# Side-chain requirements of a minibinder against the methyltransferase RsmD

An exposed β-strand poses two chemical problems for a binder: its backbone needs hydrogen-bond partners in the correct register, and the hydrophobic and charged side chains around it need complementary neighbours. The site studied here, a strand flanked by helices, belonged to the 16S rRNA (guanine(966)-N(2))-methyltransferase RsmD from Actinomycetota. All structures and changes in binding described below were predicted by computation rather than measured.

Target sequence: MRIIAGAARGRKLDAPQGATRPTSDRAREGVFSTISSLFGELHDLRVLDLYAGTGALGLEAASRGATSVDLIENDPKAVTVCRANIEKVGIPGVKVHALAVEKWLTQEVAPAPYDIVLIDPPYSLANDRVEHVLELLVSQGLLSERALVSVERAHL

Starting binder sequence: YSSVIRLLMNPDSDDDVDDDDARALKRFLANLKHDYTIILLFSPDDVDVYVYVYGPDGTTLRRFRIPV

Predicted structure:
Amino acid sequence: MRIIAGAARGRKLDAPQGATRPTSDRAREGVFSTISSLFGELHDLRVLDLYAGTGALGLEAASRGATSVDLIENDPKAVTVCRANIEKVGIPGVKVHALAVEKWLTQEVAPAPYDIVLIDPPYSLANDRVEHVLELLVSQGLLSERALVSVERAHL
Amino acid sequence: YSSVIRLLMNPDSDDDVDDDDARALKRFLANLKHDYTIILLFSPDDVDVYVYVYGPDGTTLRRFRIPV
């Protein structure tokens, strides 16, 4: 897995041993092609990466110029990999928060809303929990005007 | 926004949908046999939500505009 475009283009990202959900470079390219089409350059944009895993989605946004990226991940092994990948990418403004997504969304009041939210939940997370996360994003005022939310869905 | 979110997360539900585009989105998602990515673009005037659906290879499958 590698950064596709931007300042860290071509940088390799580590994956946890026995990665639980494959995210292809092509799927990530499709999402960010749409993001680029809608926003152009990402500088001055705030990005939230929920269930961040390796950080691939949020780090891609940082590479493409996002000023602020918050990565939310609660699995200690994934957080360790995520921190290593942040170092490999070497772009300022990326922070990993080691706690559950729903806890972060209900306990954190950001001074400004997010322009882009990236959600790649694990297969084991029930659909009603993902629905609740989306509802929290709206009810907690975490989405800017014309915010973009990307949700990966596993077929069951 | 709650109704669109519920539709996206529960495409197999029996809920009636009175919008033709929302009904088409529901049917499309319920019939997919592979993983997909949804992109939601929220409208600043709360009139529409734009929904983009991508396949596992990053190919655009469909686009929808759903009134809120």
């Amino acid at each position: 897995m590698r950064i596709i475009a931007g300042a860290a283009r071509g940088r390799k990202l580590d994956a946890p041993q026995g990665a639980t959900r494959p995210t292809s470079d092509r799927a990530r390219e499709g999402v960010f092609s749409t993001i680029s089409s809608l926003f152009g350059e990402l500088h001055d944009l705030r990005v939230l990466d929920l269930y961040a895993g390796t950080g691939a989605l949020g780090l891609e946004a940082a590479s493409r110029g996002a000023t602020s990226v918050d990565l939310i991940e609660n699995d200690p092994k994934a957080v360790t990999v995520c921190r290593a990948n942040i170092e490999k990418v070497g772009i300022p403004g990326v922070k990993v928060h080691a706690l559950a997504v729903e806890k972060w969304l209900t306990q954190e009041v950001a001074p400004a809303p997010y322009d882009i939210v990236l959600i790649d939940p694990p297969y084991s997370l029930a659909n009603d929990r993902v629905e609740h996360v989306l509802e929290l994003l709206v009810s907690q005022g975490l989405l800017s005007e014309r915010a973009l939310v990307s949700v990966e869905r596993a077929h069951l | 926004y709650s109704s669109v979110i519920r539709l996206l997360m529960n495409p197999d539900s029996d809920d009636d949908v009175d919008d033709d585009d929302a009904r088409a989105l529901k049917r499309f998602l319920a019939n997919l046999k592979h993983d997909y990515t949804i992109i939601l673009l929220f409208s600043p005037d709360d009139v529409d939500v734009y929904v983009y659906v991508y396949g596992p290879d990053g190919t655009t499958l469909r686009r929808f505009r759903i009134p809120v």

In the 68-residue starting design, the first strand paired with the target backbone between Ala147 and Arg153, while the first helix lay against target Glu131, Leu134 and Glu135. Each variant was made from, and compared with, the best design up to that point, termed the working design. Edits always refer to the binder.

## p.Leu41Tyr + p.Tyr50Phe

The variant p.Leu41Tyr + p.Tyr50Phe ranked higher and became the working design. On the first strand, Leu41 had rested against target Leu38; tyrosine also reached target Phe39, Arg146 and Leu148, and hydrogen-bonded to Arg146. Position 50, on the second strand, made no lasting contact in either form. Broader coverage by Tyr41 was therefore the likelier cause, although the edits were not separated.

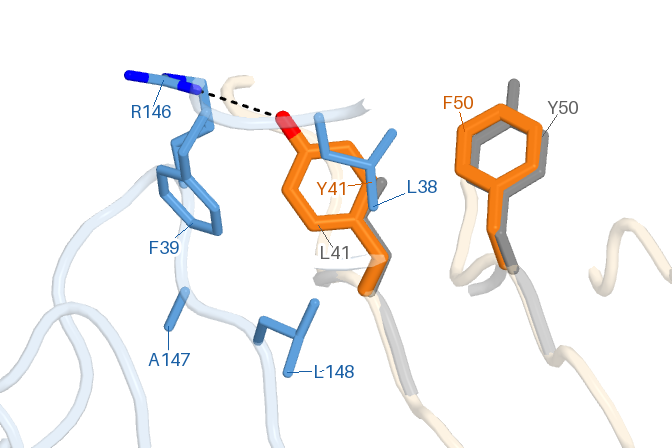
Close-up of p.Leu41Tyr + p.Tyr50Phe, with old side chains gray, new ones orange, and target Leu38, Phe39, Arg146, Ala147 and Leu148 blue. Only one of the repeated predictions is pictured each time, with dashes for its possible hydrogen bonds; the discussion ignores those that don't recur across predictions.

## p.Asn10His

By the model, p.Asn10His was more likely to bind, and it was retained. In the loop after the first helix, asparagine had hydrogen-bonded to target Glu131. Histidine kept that bond, added one to target Asp128 and lay against Asn127, suggesting that its ring could bridge the two carboxylates.

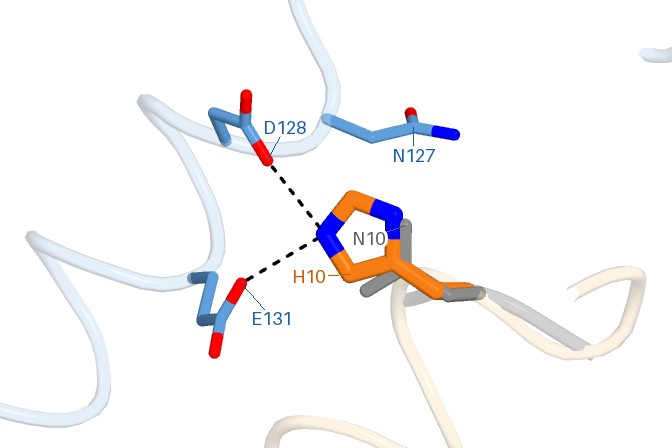
The edit p.Asn10His with target Asn127, Asp128 and Glu131.

## p.Leu40Ile + p.Ser43Leu

The pair p.Leu40Ile + p.Ser43Leu outperformed the working design in silico and was carried forward. Ile40 preserved the backbone pairing with target Val149, while loop position 43 remained at the fringe of the interface. Elsewhere, binder Asp12 met target Leu156, and binder Asp35 and Thr37 gained hydrogen bonds to target His155 and Glu152, respectively. The β-branched isoleucine may have steadied the strand, but neither edit was tested alone.

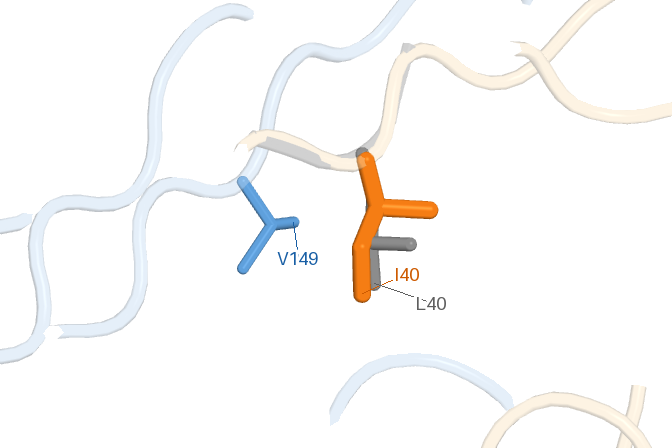
The edit p.Leu40Ile beside target Val149.

## p.Tyr36Lys + p.Pro44Val

With p.Tyr36Lys + p.Pro44Val, the design ranked far lower, and both edits were discarded. At opposite ends of the first strand, Tyr36 had engaged target Arg153, including through its backbone, and Pro44 had contacted target Glu145 and Arg146. The variant could not be placed reliably on the target, so its contacts offered no explanation.

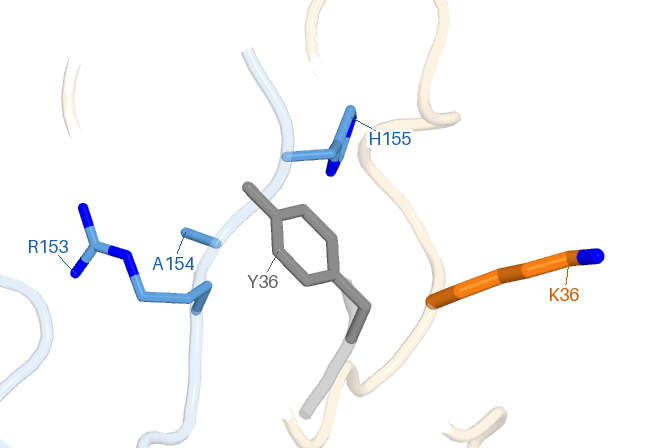
The edit p.Tyr36Lys, overlaid on the earlier design's pose, with target Arg153, Ala154 and His155.

## p.Ile40Ala + p.Tyr41Glu

The combination p.Ile40Ala + p.Tyr41Glu greatly underperformed in silico and was rejected. Ala40 still paired with target Val149, but Glu41 kept only target Leu148, losing Leu38, Phe39, Arg146 and Ala147. A carboxylate probably suited this largely hydrophobic patch poorly, and alanine's weaker preference for strands may have added to the cost.

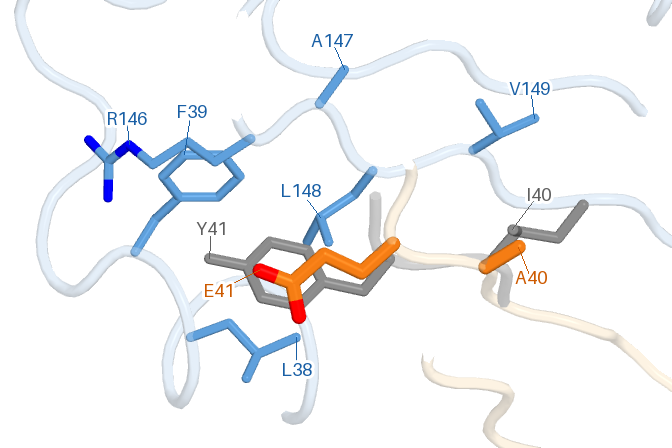
The edits p.Ile40Ala + p.Tyr41Glu with target Leu38, Phe39 and Arg146 to Val149.

## p.His10Lys + p.Ile38Trp

The model rated p.His10Lys + p.Ile38Trp much less likely to bind, and it was dropped. Lys10 formed salt bridges with target Asp128 and Glu131 but lost Asn127. Trp38 retained its backbone pairing while shifting its other contacts from target Arg153 to Leu134 and Val151. Binder Ile5, Asp12 and Asp35 each lost an interaction, so the bulky indole may have displaced the binder, although the lysine could also have been responsible.

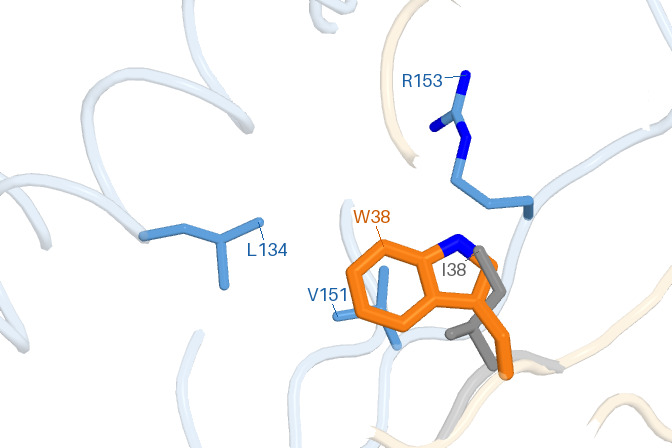
The edit p.Ile38Trp among target Leu134, Val151 and Arg153.

## p.Arg6His

The edit p.Arg6His left the ranking essentially unchanged and was not adopted. On the first helix, a salt bridge to target Glu131 gave way to a hydrogen bond with the same residue, which apparently served about as well.

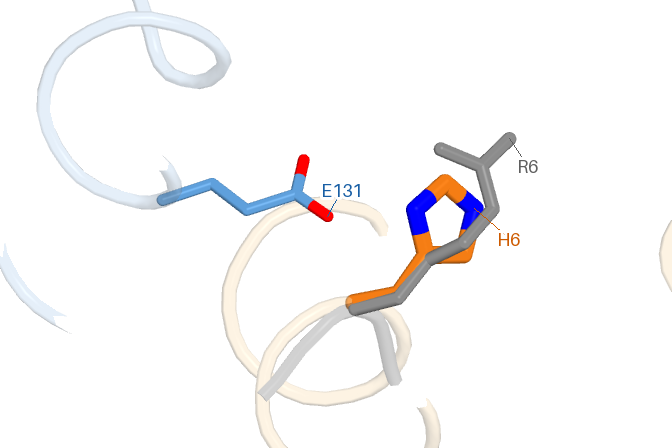
The edit p.Arg6His beside target Glu131.

## p.Arg27Ser

The variant p.Arg27Ser ranked about level with the working design, which stayed in place. Neither residue at this second-helix position made sustained contact with the target, consistent with the neutral result.

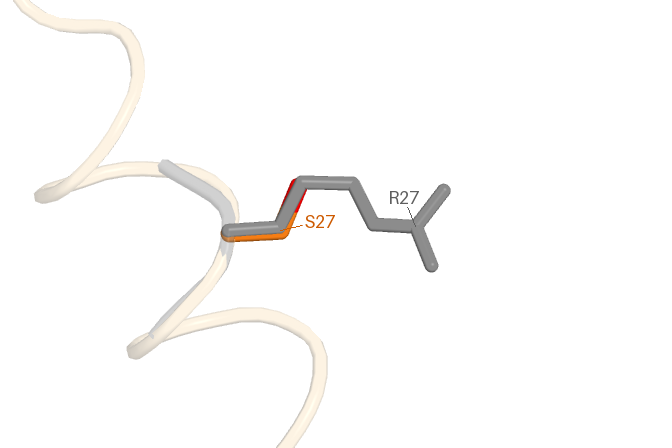
The edit p.Arg27Ser, with no target residue near enough to be drawn.

## p.Asp12Ile + p.Pro56Val

The loop edits p.Asp12Ile + p.Pro56Val ranked far lower and were set aside. Asp12 had contacted target Leu156, and Pro56 had only grazed target Ser24 and Ala27. No dependable arrangement of the new complex emerged, and these peripheral contacts did not account for so large a decline.

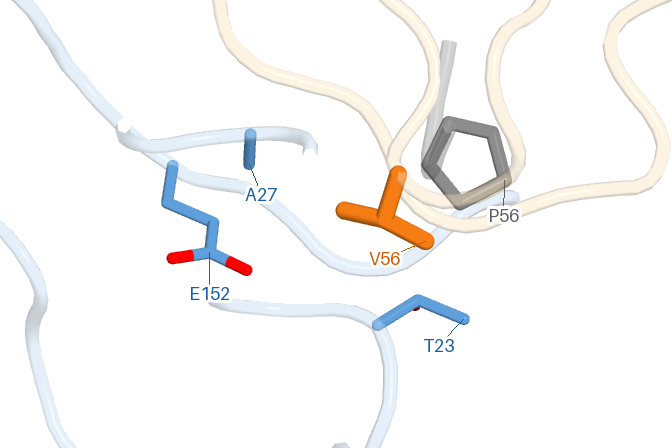
The edit p.Pro56Val with target Thr23, Ala27 and Glu152.

## p.Ile5Lys + p.Ile39Gln

In silico, p.Ile5Lys + p.Ile39Gln underperformed by a wide margin and was not kept. Ile5 had lain against target Glu131, Leu134 and Glu135, whereas lysine merely brushed the glutamates despite its complementary charge. Gln39 hydrogen-bonded to target Thr34 and Ser150 but lost Val31. The new polar bonds seemingly failed to compensate for removing two hydrophobic side chains, whose individual contributions remained unresolved.

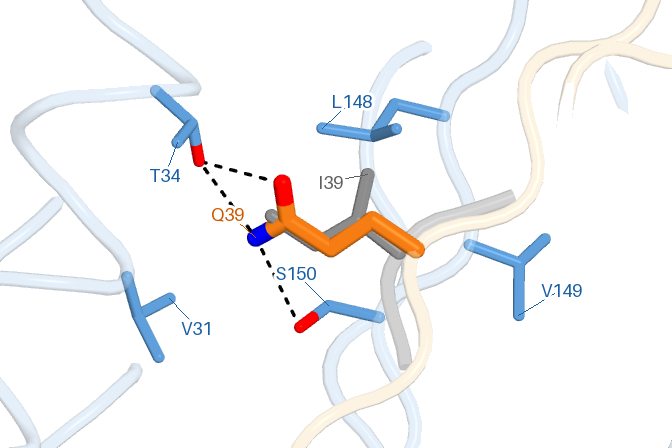
The edit p.Ile39Gln with target Val31, Thr34 and Leu148 to Ser150.

## p.Ser2Leu + p.Met9Phe

The first-helix variant p.Ser2Leu + p.Met9Phe ranked lower and was discarded. Leu2 made fuller contact with target Glu135. Phe9 kept methionine's contacts with target Val130, Glu131, Leu134 and Arg153 and added Val151, yet binder Ile5, His10 and Asp12 each lost a partner. Added bulk at either position may have shifted the helix.

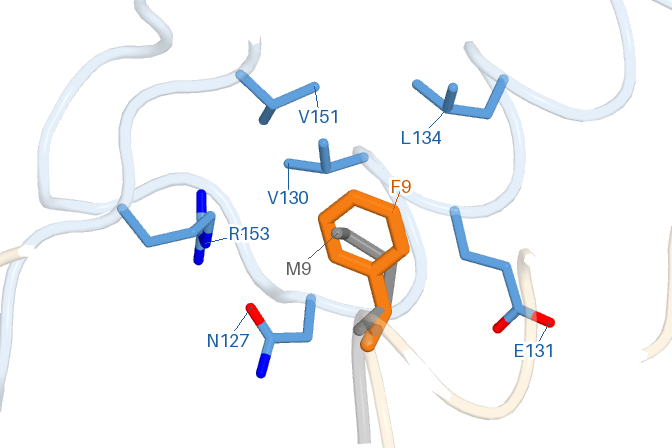
The edit p.Met9Phe among target Asn127, Val130, Glu131, Leu134, Val151 and Arg153.

## p.Met9Ile + p.Ile40Phe

Introducing p.Met9Ile + p.Ile40Phe made binding far less likely, by the model, so neither edit was retained. Ile9 no longer reached target Arg153, while Phe40 pressed against target Leu134 and Val149. Binder Thr37, Ile38 and Phe42 all lost contacts, suggesting that the branched residue, the larger ring or both disturbed the fit of the strand.

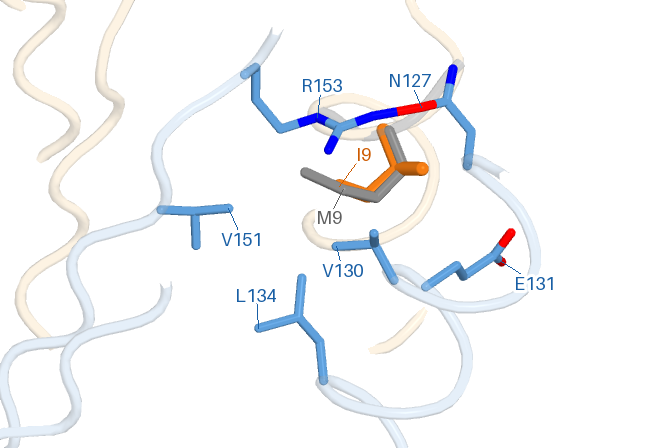
The edit p.Met9Ile with target Asn127, Val130, Glu131, Leu134, Val151 and Arg153.

## p.Ile38Leu + p.Tyr54Gln

The pair p.Ile38Leu + p.Tyr54Gln ranked higher and replaced the working design. Binder Leu38 preserved the contacts with target Val151 and Arg153. On the second strand, Tyr54 had hydrogen-bonded to target Thr34; glutamine instead bonded to the backbone of target Ala27 and Val31 and lay against Gly30. This fit to the helix plausibly outweighed contacts lost elsewhere, although leucine may also have contributed.

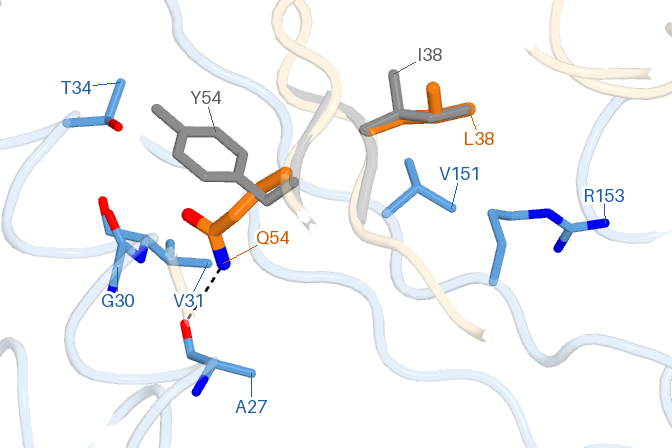
The edits p.Ile38Leu + p.Tyr54Gln with target Ala27, Gly30, Val31, Thr34, Val151 and Arg153.

## p.Met9Gln

On its own, p.Met9Gln underperformed severely in silico and was rejected. Glutamine contacted only target Glu131, losing Val130, Leu134, Arg153 and the backbone hydrogen bond to Asn127. Binder His10 also disengaged from target Asn127 and Asp128. Because the two side chains are similar in length, the result pointed to a need for methionine's hydrophobicity.

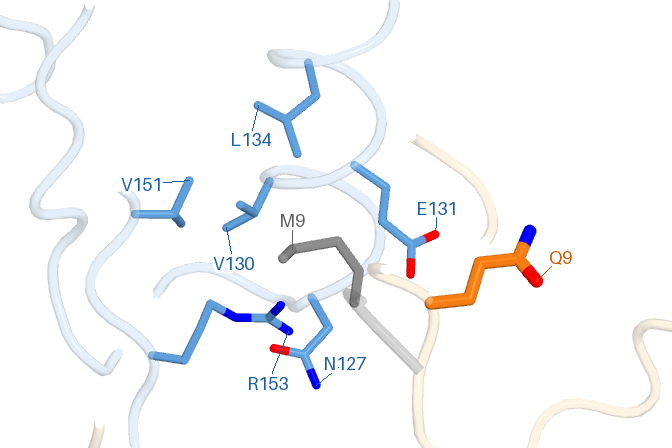
The edit p.Met9Gln beside target Asn127, Val130, Glu131, Leu134, Val151 and Arg153.

## p.Lys33Thr + p.Ile39Pro

The variant p.Lys33Thr + p.Ile39Pro ranked much lower and went no further. Loop residue Lys33 had only skimmed target His155, whereas Ile39 had contacted target Val31, Thr34 and Leu148. The variant's position on the target was uncertain. Proline lacks an amide hydrogen and restricts the backbone, so distortion of the strand was a plausible but unconfirmed cause.

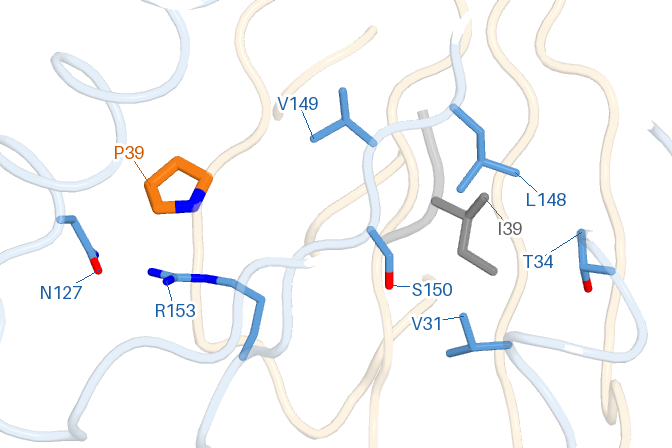
The edit p.Ile39Pro, overlaid on the earlier design's pose, with target residues including Val31, Thr34 and Leu148.

## p.Phe42Ile + p.Pro56Asp

By the model, p.Phe42Ile + p.Pro56Asp was about as likely to bind as the working design, and it was not adopted. Ile42 kept the backbone pairing with target Ala147 but lost Leu143 and Val149, while position 56 remained marginal. Contacts gained by binder Asp12, Asp35 and Tyr41 may have offset the loss of the ring.

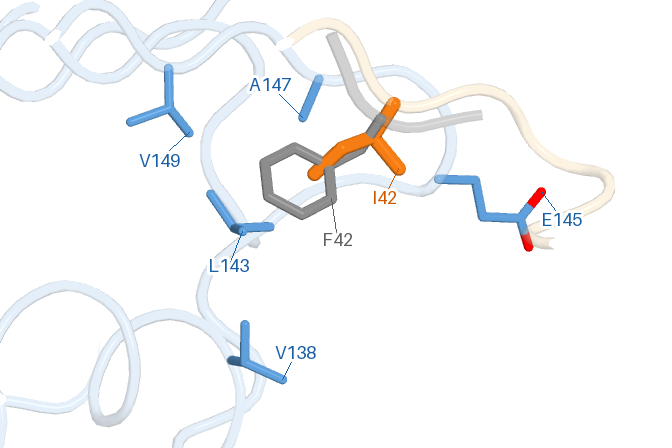
The edit p.Phe42Ile with target Val138, Leu143, Glu145, Ala147 and Val149.

## The resulting design and the preferences of the site

The best design combined p.Asn10His + p.Ile38Leu + p.Leu40Ile + p.Leu41Tyr + p.Ser43Leu + p.Tyr50Phe + p.Tyr54Gln. It ranked far higher than the starting design, and its interface was predicted with confidence.

Final binder sequence: YSSVIRLLMHPDSDDDVDDDDARALKRFLANLKHDYTLIIYFLPDDVDVFVYVQGPDGTTLRRFRIPV

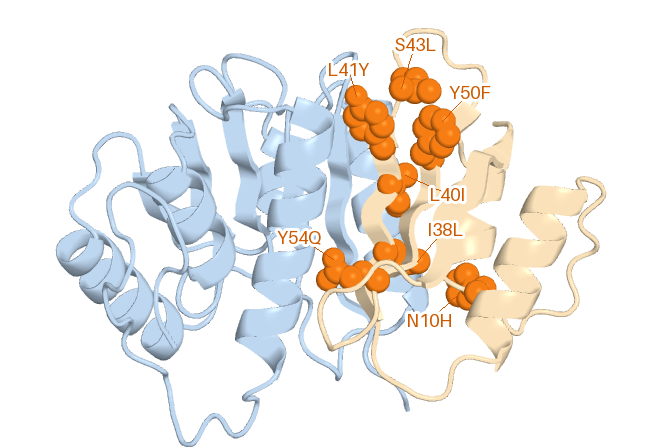
The whole final complex, with the target pale blue, the binder pale orange and side chains that differ from the start as orange spheres.

The predictions favored a binder strand, spanning positions 36 to 42, paired with the target backbone from Arg153 to Ala147. Its preferred form carried aliphatic residues at 38, 39 and 40 and tyrosine at 41, covering target Leu38, Phe39 and Leu148, with Tyr36 and Pro44 retained at its ends. On one flank, the model favored hydrophobic Ile5, flexible and nonpolar Met9, and His10 bridging target Asp128 and Glu131. On the other, it favored Gln54, whose amide could reach the target's helical backbone. Only the preferences at 9 and 10 were isolated by single edits; the rest came from pairs.

Histidine at binder position 6, serine at 27, and isoleucine at 42 together with aspartate at 56 were tolerated. The predictions argued against polar or charged replacements at 5, 9, 39 and 41, proline within the pairing strand, aromatic bulk at 9, 38 and 40, and joint hydrophobic replacement of Asp12 and Pro56.